Nanobody variants against ribosomal protein bL20

The starting design is a nanobody (VHH) with no reliably predicted way of sitting on its target, large ribosomal subunit protein bL20 from Ruegeria sp. All structures and effects on binding here are computed, not measured, and reflect how a structure prediction model judges the interface.

Target sequence: MSRVKGGTVTHARHKKVIKAAKGYYGRRKNTFKVARQAVDKANQYATRDRKNRKRNFRALWIQRINAAVRSHDEALTYSRFINGLNLAGIEVDRKVLADLAVHEPEAFGAIVRQAQDALAA

Starting design: QLQLVESGGGLVQAGGSMRLSCAASGSVYSILSGWHRQAPGKQRELVAAILNNLTIYDDSVKGRFTISRDNTKNTVYLQMNSLKVEDTAVYYCARYVRIGGEYEYYWGQGTQVTVSS

Folding the sequences together gives this model.
């Protein structure tokens, strides 16, 4: 009710503006509906935040892998490296590759060489 | 909690052979199973590893050392042939495993290998 500070919101948005006032059924029903919508939006935000965090970690892993591959072979791109691993039958996810690049540089270098050999074949 | 138990170290004459074993306390899929060594006053270095189906060797041991595994025993082996005095070091078993959605490194306590001339 007091929401109509600019509420001559003329009736051109008629159903919407009038329905803003009318969109509330009986008080109990309207209160419940609004609460459900708030919960639904909160759930959407929580899901989006988890997905965004997951994508950010993957991007970081790929950046680390690309940098490590370039340090062993400046001409080898991330995409070609991954293709080489597939050709060599080496199945290692990006988190593991990124971690190996940091903690096992010698093993990572050997993996790069295996990918290079597979690409040359 | 994964535990790694190393065995097989000791004293051996140059040119001799020795096999190290690394048993895991549980049935886990190790993404990397391997051996590192640390000689006195030096940094720990990779000796050999199994990454999925890929075997990896340091150039200094290629052709002399063989890494293998027996999944029924959860055990990884390092067969060391034609040993040199330069191979003297503490040998550590390492495993990189996925447990509960996380990736972690586990290390054994180390076993001394001494190669005498």
């Amino acid at each position: 009710m007091s929401r109509v500070k600019g509420g001559t919101v003329t009736h051109a948005r008629h159903k919407k503006v009038i329905k803003a006032a009318k969109g509330y059924y009986g008080r109990r029903k309207n209160t419940f509906k609004v609460a459900r919508q708030a919960v639904d939006k909160a759930n959407q935000y929580a899901t989006r935040d988890r997905k965004n965090r997951k994508r950010n970690f993957r991007a970081l892993w790929i950046q680390r892998i690309n940098a490590a591959v370039r340090s062993h072979d400046e001409a080898l791109t991330y995409s070609r490296f991954i293709n080489g691993l597939n050709l060599a039958g080496i199945e290692v996810d990006r988190k593991v590759l990124a971690d190996l690049a940091v903690h096992e540089p010698e093993a990572f270098g050997a993996i790069v060489r295996q990918a290079q050999d597979a690409l040359a074949a | 909690q994964l535990q790694l138990v190393e065995s097989g170290g000791g004293l051996v004459q140059a040119g001799g052979s020795m096999r190290l074993s690394c048993a895991a306390s549980g049935s886990v899929y190790s993404i990397l199973s391997g051996w590192h060594r640390q000689a006195p006053g030096k940094q720990r270095e990779l000796v050999a590893a199994i990454l999925n189906n890929l075997t990896i060797y340091d150039d200094s041991v290629k052709g002399r050392f063989t890494i293998s595994r027996d999944n029924t025993k959860n055990t990884v082996y390092l067969q060391m042939n034609s040993l040199k005095v330069e191979d003297t070091a503490v040998y550590y078993c390492a495993r990189y495993v996925r447990i509960g959605g996380e990736y972690e490194y586990y290390w054994g306590q180390g076993t001394q290998v001494t190669v005498s001339s």

Numbering runs sequentially along each chain and follows no antibody scheme. Residues of bL20 are always marked as the target's; all others belong to the binder.

Design 1. Problem: What does Y103R, in CDR3, do to the starting design? Solution: Predicted binding is about unchanged. The tyrosine has no dependable contacts to compare, but R103 forms a salt bridge with target D93 while lying against the positively charged target K95. Attraction and repulsion may offset each other. The starting design is kept.

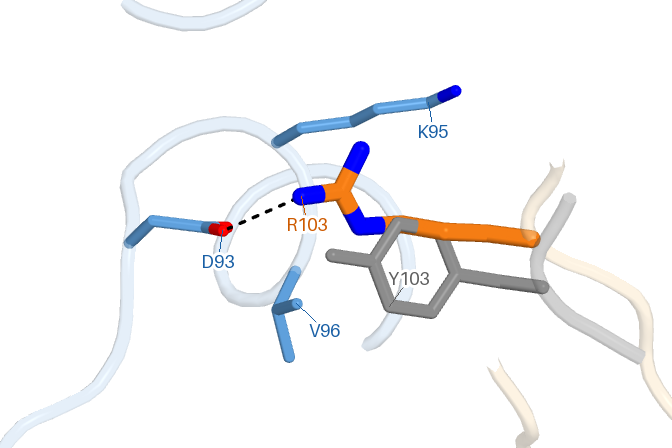
Y103R near target D93, K95 and V96, with the old side chain in gray, the new one in orange and target residues in blue. These views use one predicted model apiece and draw its polar contacts as dashes; the text counts only contacts that most of the models share.

Design 2. Problem: How does the starting design respond to I56F+E102A, in CDR2 and CDR3? Solution: The pair underperforms in silico. One swap adds an aromatic ring and the other removes a negative charge, but neither version docks convincingly, so contacts cannot explain the decline. Both swaps are dropped.

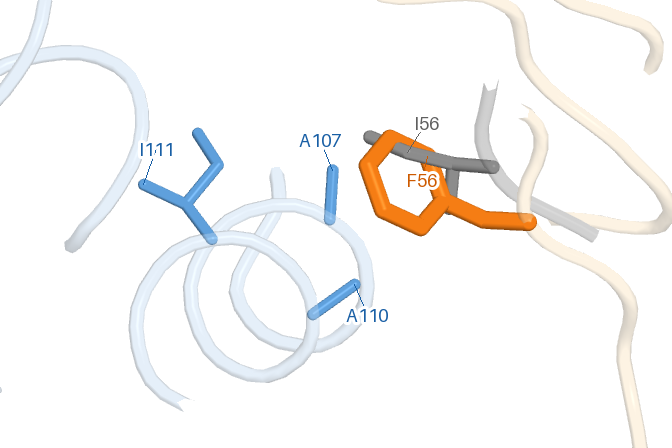
I56F with target A107, A110 and I111.

Design 3. Problem: What follows from Y96L, in CDR3 of the starting design? Solution: Predicted binding is reduced. Leucine lacks the ring and hydroxyl of tyrosine, but with the binder's placement uncertain before and after, no particular contact can be blamed. The starting design remains the best design so far.

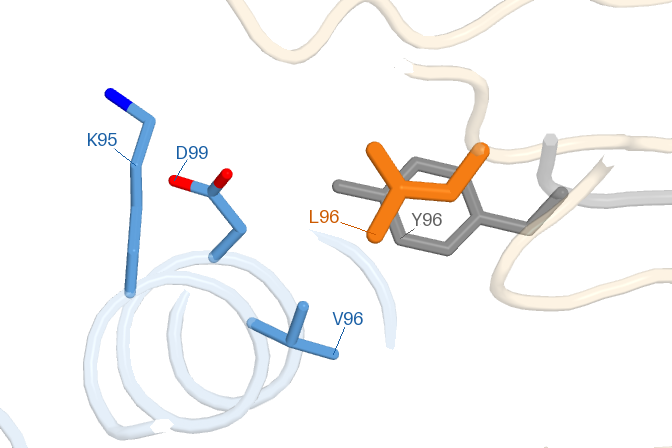
Y96L with target K95, V96 and D99.

Design 4. Problem: How does L32Y, in CDR1, compare with the starting design? Solution: The modelled interface improves greatly. The binder now takes a defined position, with Y32 resting against target L100, E104 and A107 and hydrogen bonding to that glutamate. Tyrosine probably suits this mixed patch because its ring covers nonpolar surface while its hydroxyl can pair with a carboxylate. This becomes the best design so far.

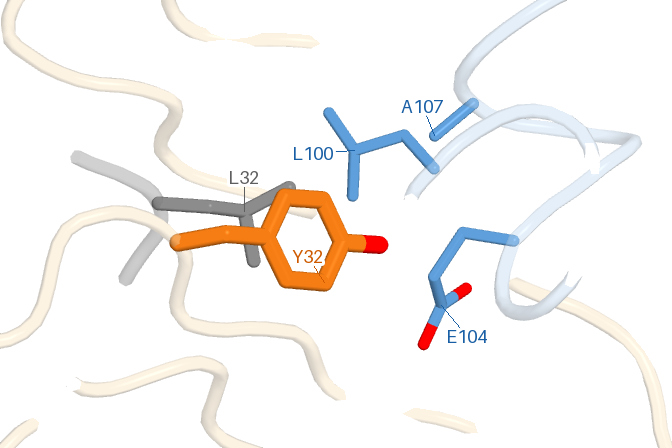
L32Y with target L100, E104 and A107.

Design 5. Problem: With Y32 in place, what is the effect of I31A next door? Solution: The swap is predicted to be tolerated. Alanine touches target V96 as isoleucine does, and L54 picks up a contact with target I111. A large side chain seems unnecessary at position 31, but with no clear gain, I31 stays.

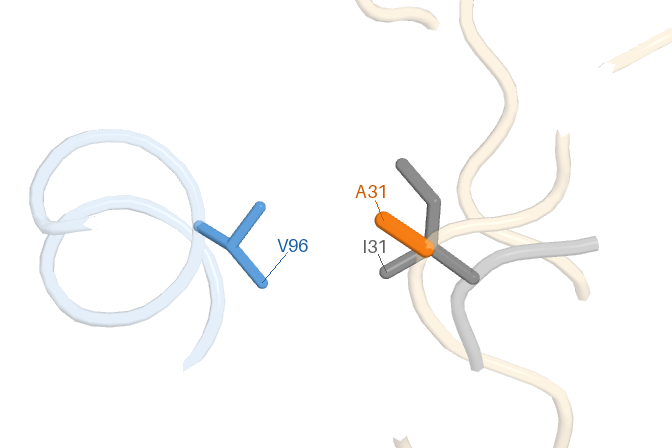
I31A beside target V96.

Design 6. Problem: What happens when the best design so far takes Y32R? Solution: It is predicted to destabilize the complex severely. The tyrosine's contacts with target L100, E104 and A107 give way to an uncertain placement. Arginine could in principle pair with the glutamate, but a flexible, charged chain appears to be a poor substitute for the ring. Y32 is retained.

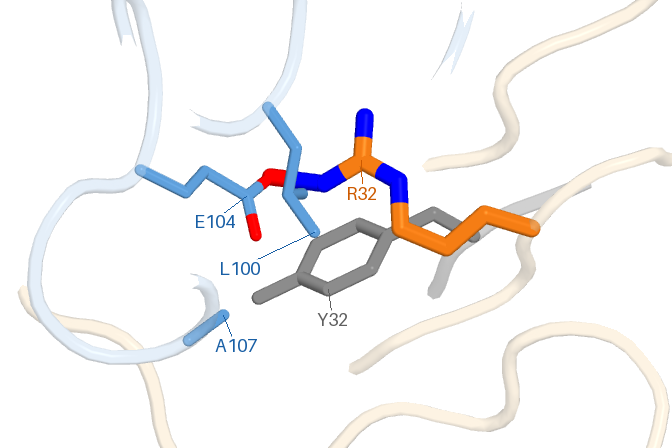
Y32R with target L100, E104 and A107.

Design 7. Problem: How does Y32W+L54N, spanning CDR1 and CDR2, fare? Solution: It underperforms by a wide margin in silico. W32 still meets target L100, E104 and A107 but makes no hydrogen bond to the glutamate. N54 settles against target I90, whereas L54 only grazes target I90, I111 and Q114. Elsewhere, I56 loses target A107 and Y105 loses target H103, while the binder's E102 and E104 reach target T8 and R3, respectively. The missing hydrogen bond is a plausible cause, though the two swaps cannot be separated. Neither is kept.

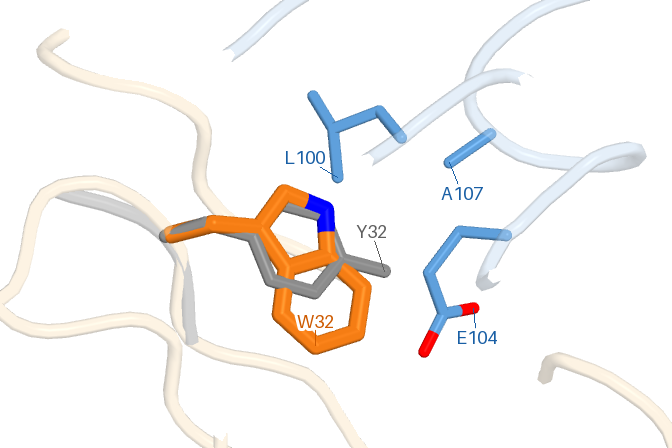
Y32W with target L100, E104 and A107, the old binder overlaid on the new pose.

Design 8. Problem: What comes of N52K+I56W, both in CDR2? Solution: Predicted binding is sharply reduced. Beforehand, N52 hydrogen bonds to the backbone of target E91 and I56 lies against target A107 and A110; afterwards, the binder cannot be placed reliably. Lysine may be too long for that bond, or tryptophan too bulky for the helix surface. The pair is discarded.

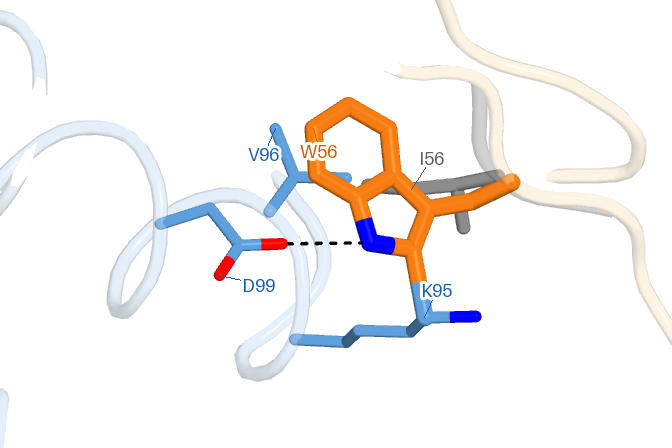
I56W with target K95, V96 and D99, the old binder overlaid on the new pose.

Design 9. Problem: What does I56M do on its own? Solution: The modelled interface holds about level. Methionine covers target A107 and A110 just as isoleucine does, suggesting that these small helix residues accept either medium-sized nonpolar partner. I56 stays.

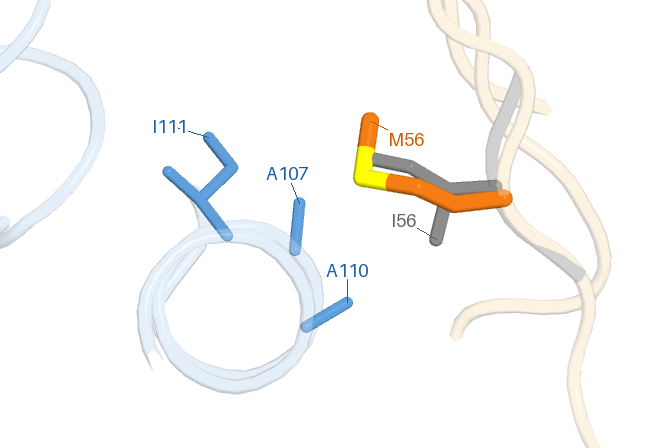
I56M with target A107, A110 and I111.

Design 10. Problem: How does I31L compare with the best design so far? Solution: The two perform about equally in silico. Leucine branches at a different carbon but keeps the contact with target V96, so exact shape seems to matter little here. The swap is not carried forward.

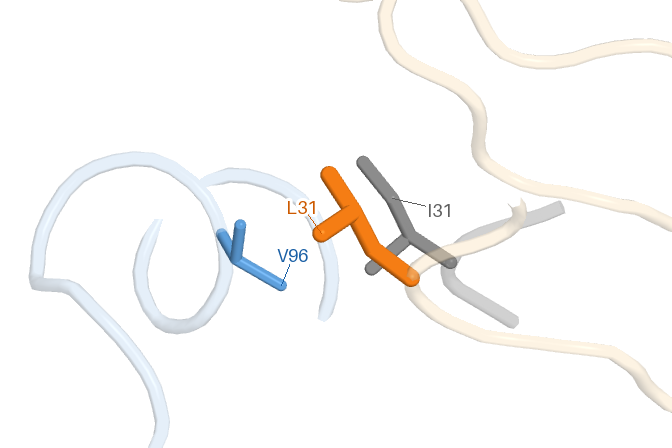
I31L beside target V96.

Design 11. Problem: What is the effect of Y103D, which adds an acid to CDR3? Solution: Predicted binding is essentially unchanged. Y103 leans on target K95 and V96. D103 keeps the lysine contact and adds a salt bridge to it, but leaves the valine and sits near the like charge of target D99. Salt bridges also appear from R98 to target D93 and from E102 to target R55, and E102 touches target K51. The gains may be cancelled by repulsion and lost packing. Y103 remains.

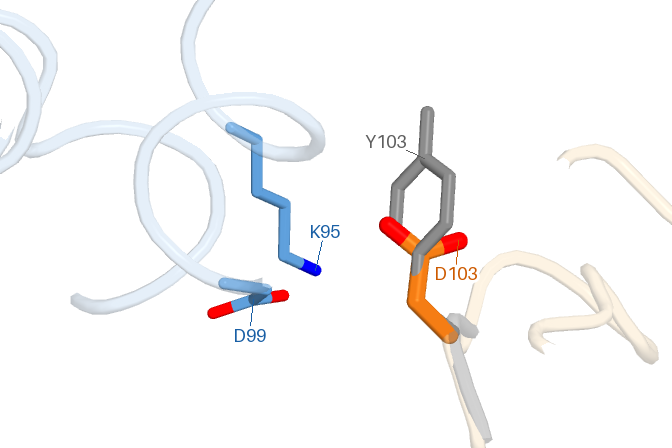
Y103D with target K95 and D99, the old binder overlaid on the new pose.

Design 12. Problem: What does Y96L do in a binder that carries Y32? Solution: It slightly outperforms the best design so far in silico. Y96 contacts target V96 and D99 and hydrogen bonds to the aspartate, whereas L96 merely rests against target D99, so the contacts do not explain the gain. The same swap is unfavorable in the starting design, which suggests that its effect depends on the surrounding interface. Y96L is carried forward with L32Y.

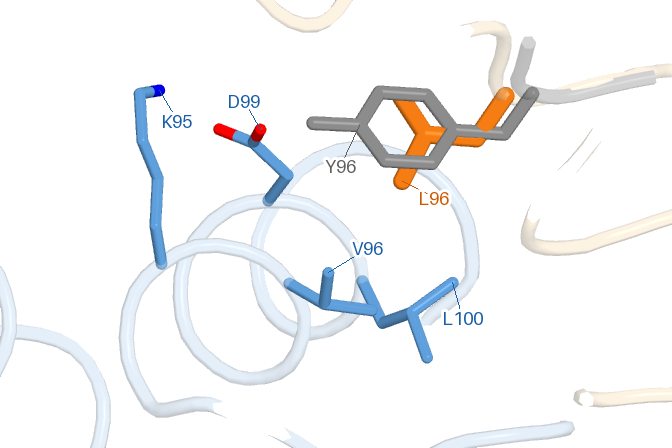
Y96L with target K95, V96, D99 and L100.

Design 13. Problem: How does the L32Y+Y96L design respond to I31V? Solution: Valine is predicted to be tolerated, with no clear benefit. Though shorter than isoleucine, it still reaches target V96, and the backbone of G101 gains a hydrogen bond to target K95. Position 31 again seems indifferent to aliphatic size. The best design so far stands.

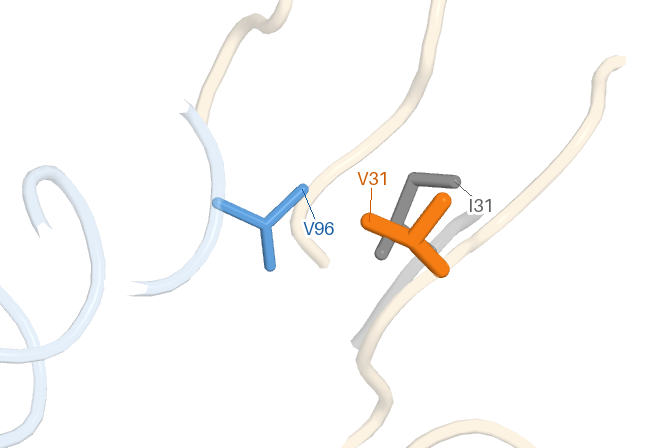
I31V beside target V96.

Design 14. Problem: What follows from Y29F+I31V, both in CDR1? Solution: The pair is predicted to be slightly advantageous. V31 preserves the isoleucine's contact with target V96, and neither Y29 nor F29 touches the target consistently. Since I31V alone is neutral, the gain may come from Y29F or from the combination, but no contact accounts for it. Both swaps join the best design so far.

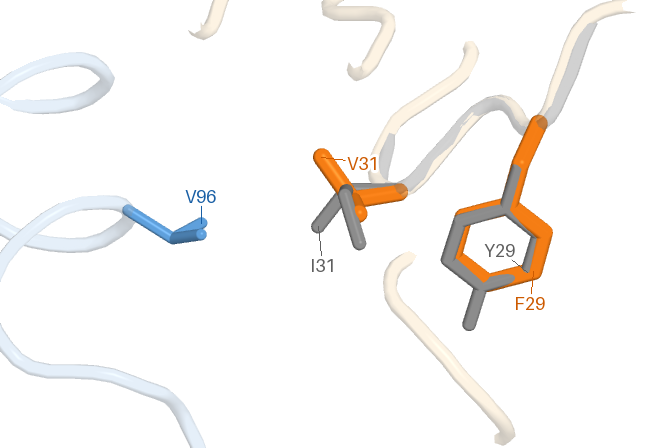
Y29F+I31V with target V96, the old binder overlaid on the new pose.

Design 15. Problem: How does N52V+Y103R, in CDR2 and CDR3, fare? Solution: Predicted binding stays about the same. V52 loses the hydrogen bond to the backbone of target E91, but neighboring N53 meets that residue and bonds to the backbones of target G89 and E91, perhaps compensating. R103 gives up the tyrosine's hydrogen bond to target D93 and contact with target V96 for a salt bridge with target D99, while staying against target K95, now a like charge. L51 also loses touch with target L100. Neither swap is adopted.

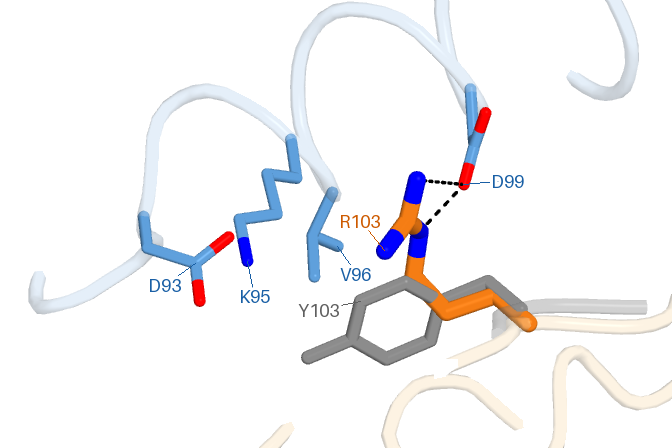
Y103R with target D93, K95, V96 and D99.

Design 16. Problem: What happens with G101W, in CDR3? Solution: The swap is about neutral in silico. Neither glycine nor tryptophan makes a lasting contact with the target, so the added bulk probably lies outside the interface. G101 stays.

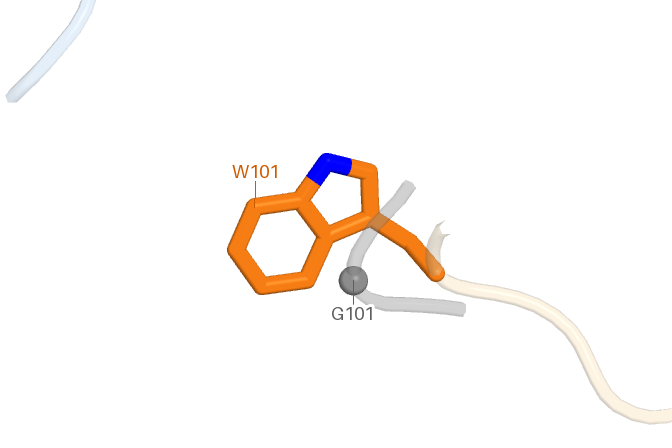
G101W, with no target residue near enough to be drawn.

Design 17. Problem: What comes of N52Y+L96E, in CDR2 and CDR3? Solution: The modelled interface deteriorates. Y52 trades the hydrogen bond to the backbone of target E91 for contacts with target V92 and V96. E96 lies against target D99 as leucine does, but brings two negative charges together. That repulsion is a reasonable suspect, although neither swap is tested alone. Both are dropped.

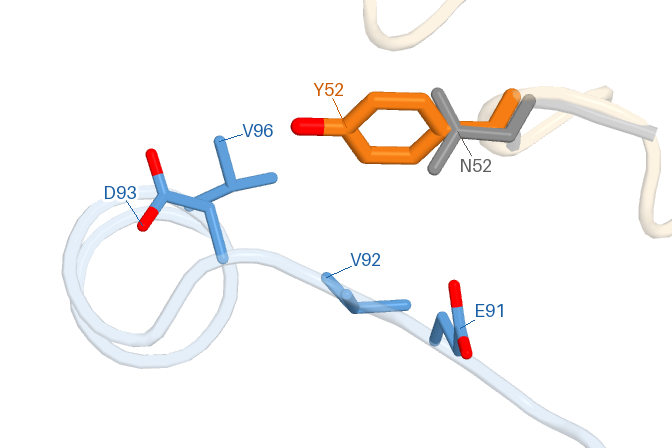
N52Y with target E91, V92, D93 and V96.

Design 18. Problem: What does Y32R+Y105K do, placing positive charges in CDR1 and CDR3? Solution: It is predicted to be highly damaging. Both tyrosines touch and hydrogen bond to target E104, with Y32 also covering target L100 and A107, and Y105 target H103. With the swaps, no trustworthy docking remains. Y32R alone already causes a large loss, so the part played by Y105K is unknown. Both tyrosines are kept.

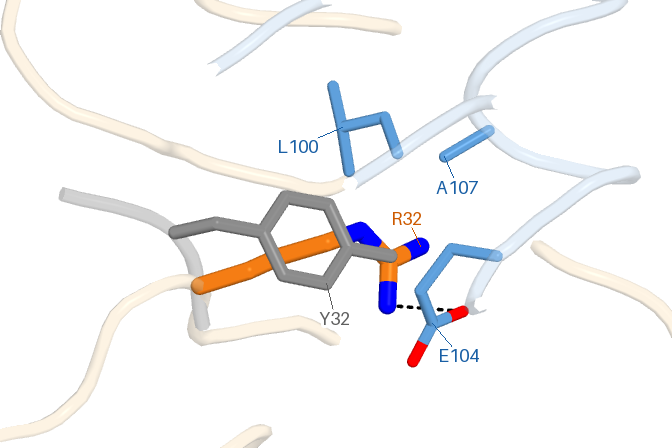
Y32R with target L100, E104 and A107.

Design 19. Problem: How does Y105W compare with the best design so far? Solution: Predicted binding is greatly reduced. W105 meets target L100 in place of target H103 and E104, the hydrogen bond disappears, and the binder shifts. V31 leaves target V96, Y32 leaves target A107, and the backbone of L46 loses its bond to target E106. New contacts from L51 to target I90 and from L54 to target I111 and Q114 do not make up the difference. The larger ring, lacking a hydroxyl, probably cannot fill the tyrosine's role. Y105 stays.

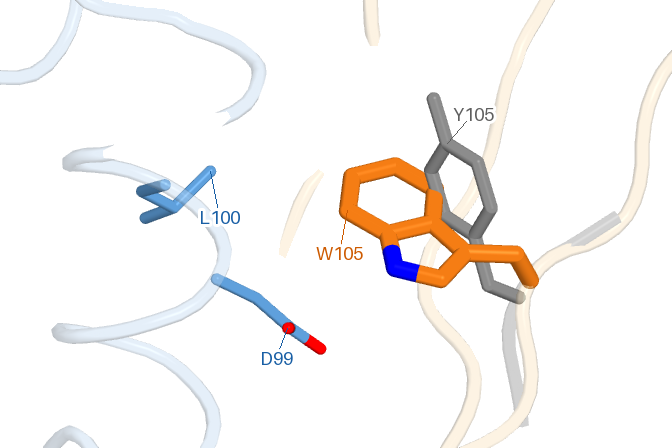
Y105W with target D99 and L100, the old binder overlaid on the new pose.

The best design overall is design 14, which carries Y29F+I31V+L32Y+Y96L. It far outperforms the starting design in silico, and its interface is predicted with confidence.

Final design: QLQLVESGGGLVQAGGSMRLSCAASGSVFSVYSGWHRQAPGKQRELVAAILNNLTIYDDSVKGRFTISRDNTKNTVYLQMNSLKVEDTAVYYCARLVRIGGEYEYYWGQGTQVTVSS

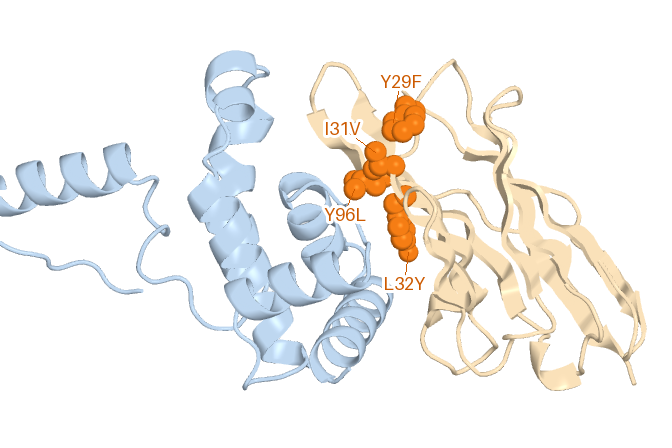
The whole final complex, with the target in pale blue, the binder in pale orange and side chains that differ from the start as orange spheres.

The predictions favor a binder that covers the target's helices and loops from I90 to A110 and surrounds target E104 with hydrogen bond partners: Y32, Y105 and framework H36. Tyrosine is the clearest preference at positions 32 and 105, probably because it combines that bond with a ring that fits against target L100 and A107, or target H103, respectively.

Around this center, the modelled interface uses modest nonpolar side chains: V31 on target V96, L51 on target V92 and L100, L54 on target I90, and I56 on target A107 and A110. Framework L46 touches target E106 and A107 and bonds to the former through its backbone. Leucine at 96, beside target D99, is slightly favored over tyrosine only once Y32 is present. N52 and Y103 hydrogen bond to the target's E91 backbone and D93, respectively, yet appear replaceable. There is room for alanine, valine, leucine or isoleucine at 31, methionine at 56, tryptophan at 101 and either charge at 103, where added salt bridges bring no net predicted gain.

The predictions disfavor leucine or arginine at 32 and tryptophan at 105. With less certainty, since these swaps appear only in pairs, they also argue against tryptophan at 32, large aromatics at 56, lysine or tyrosine at 52, and an acid at 96 facing target D99.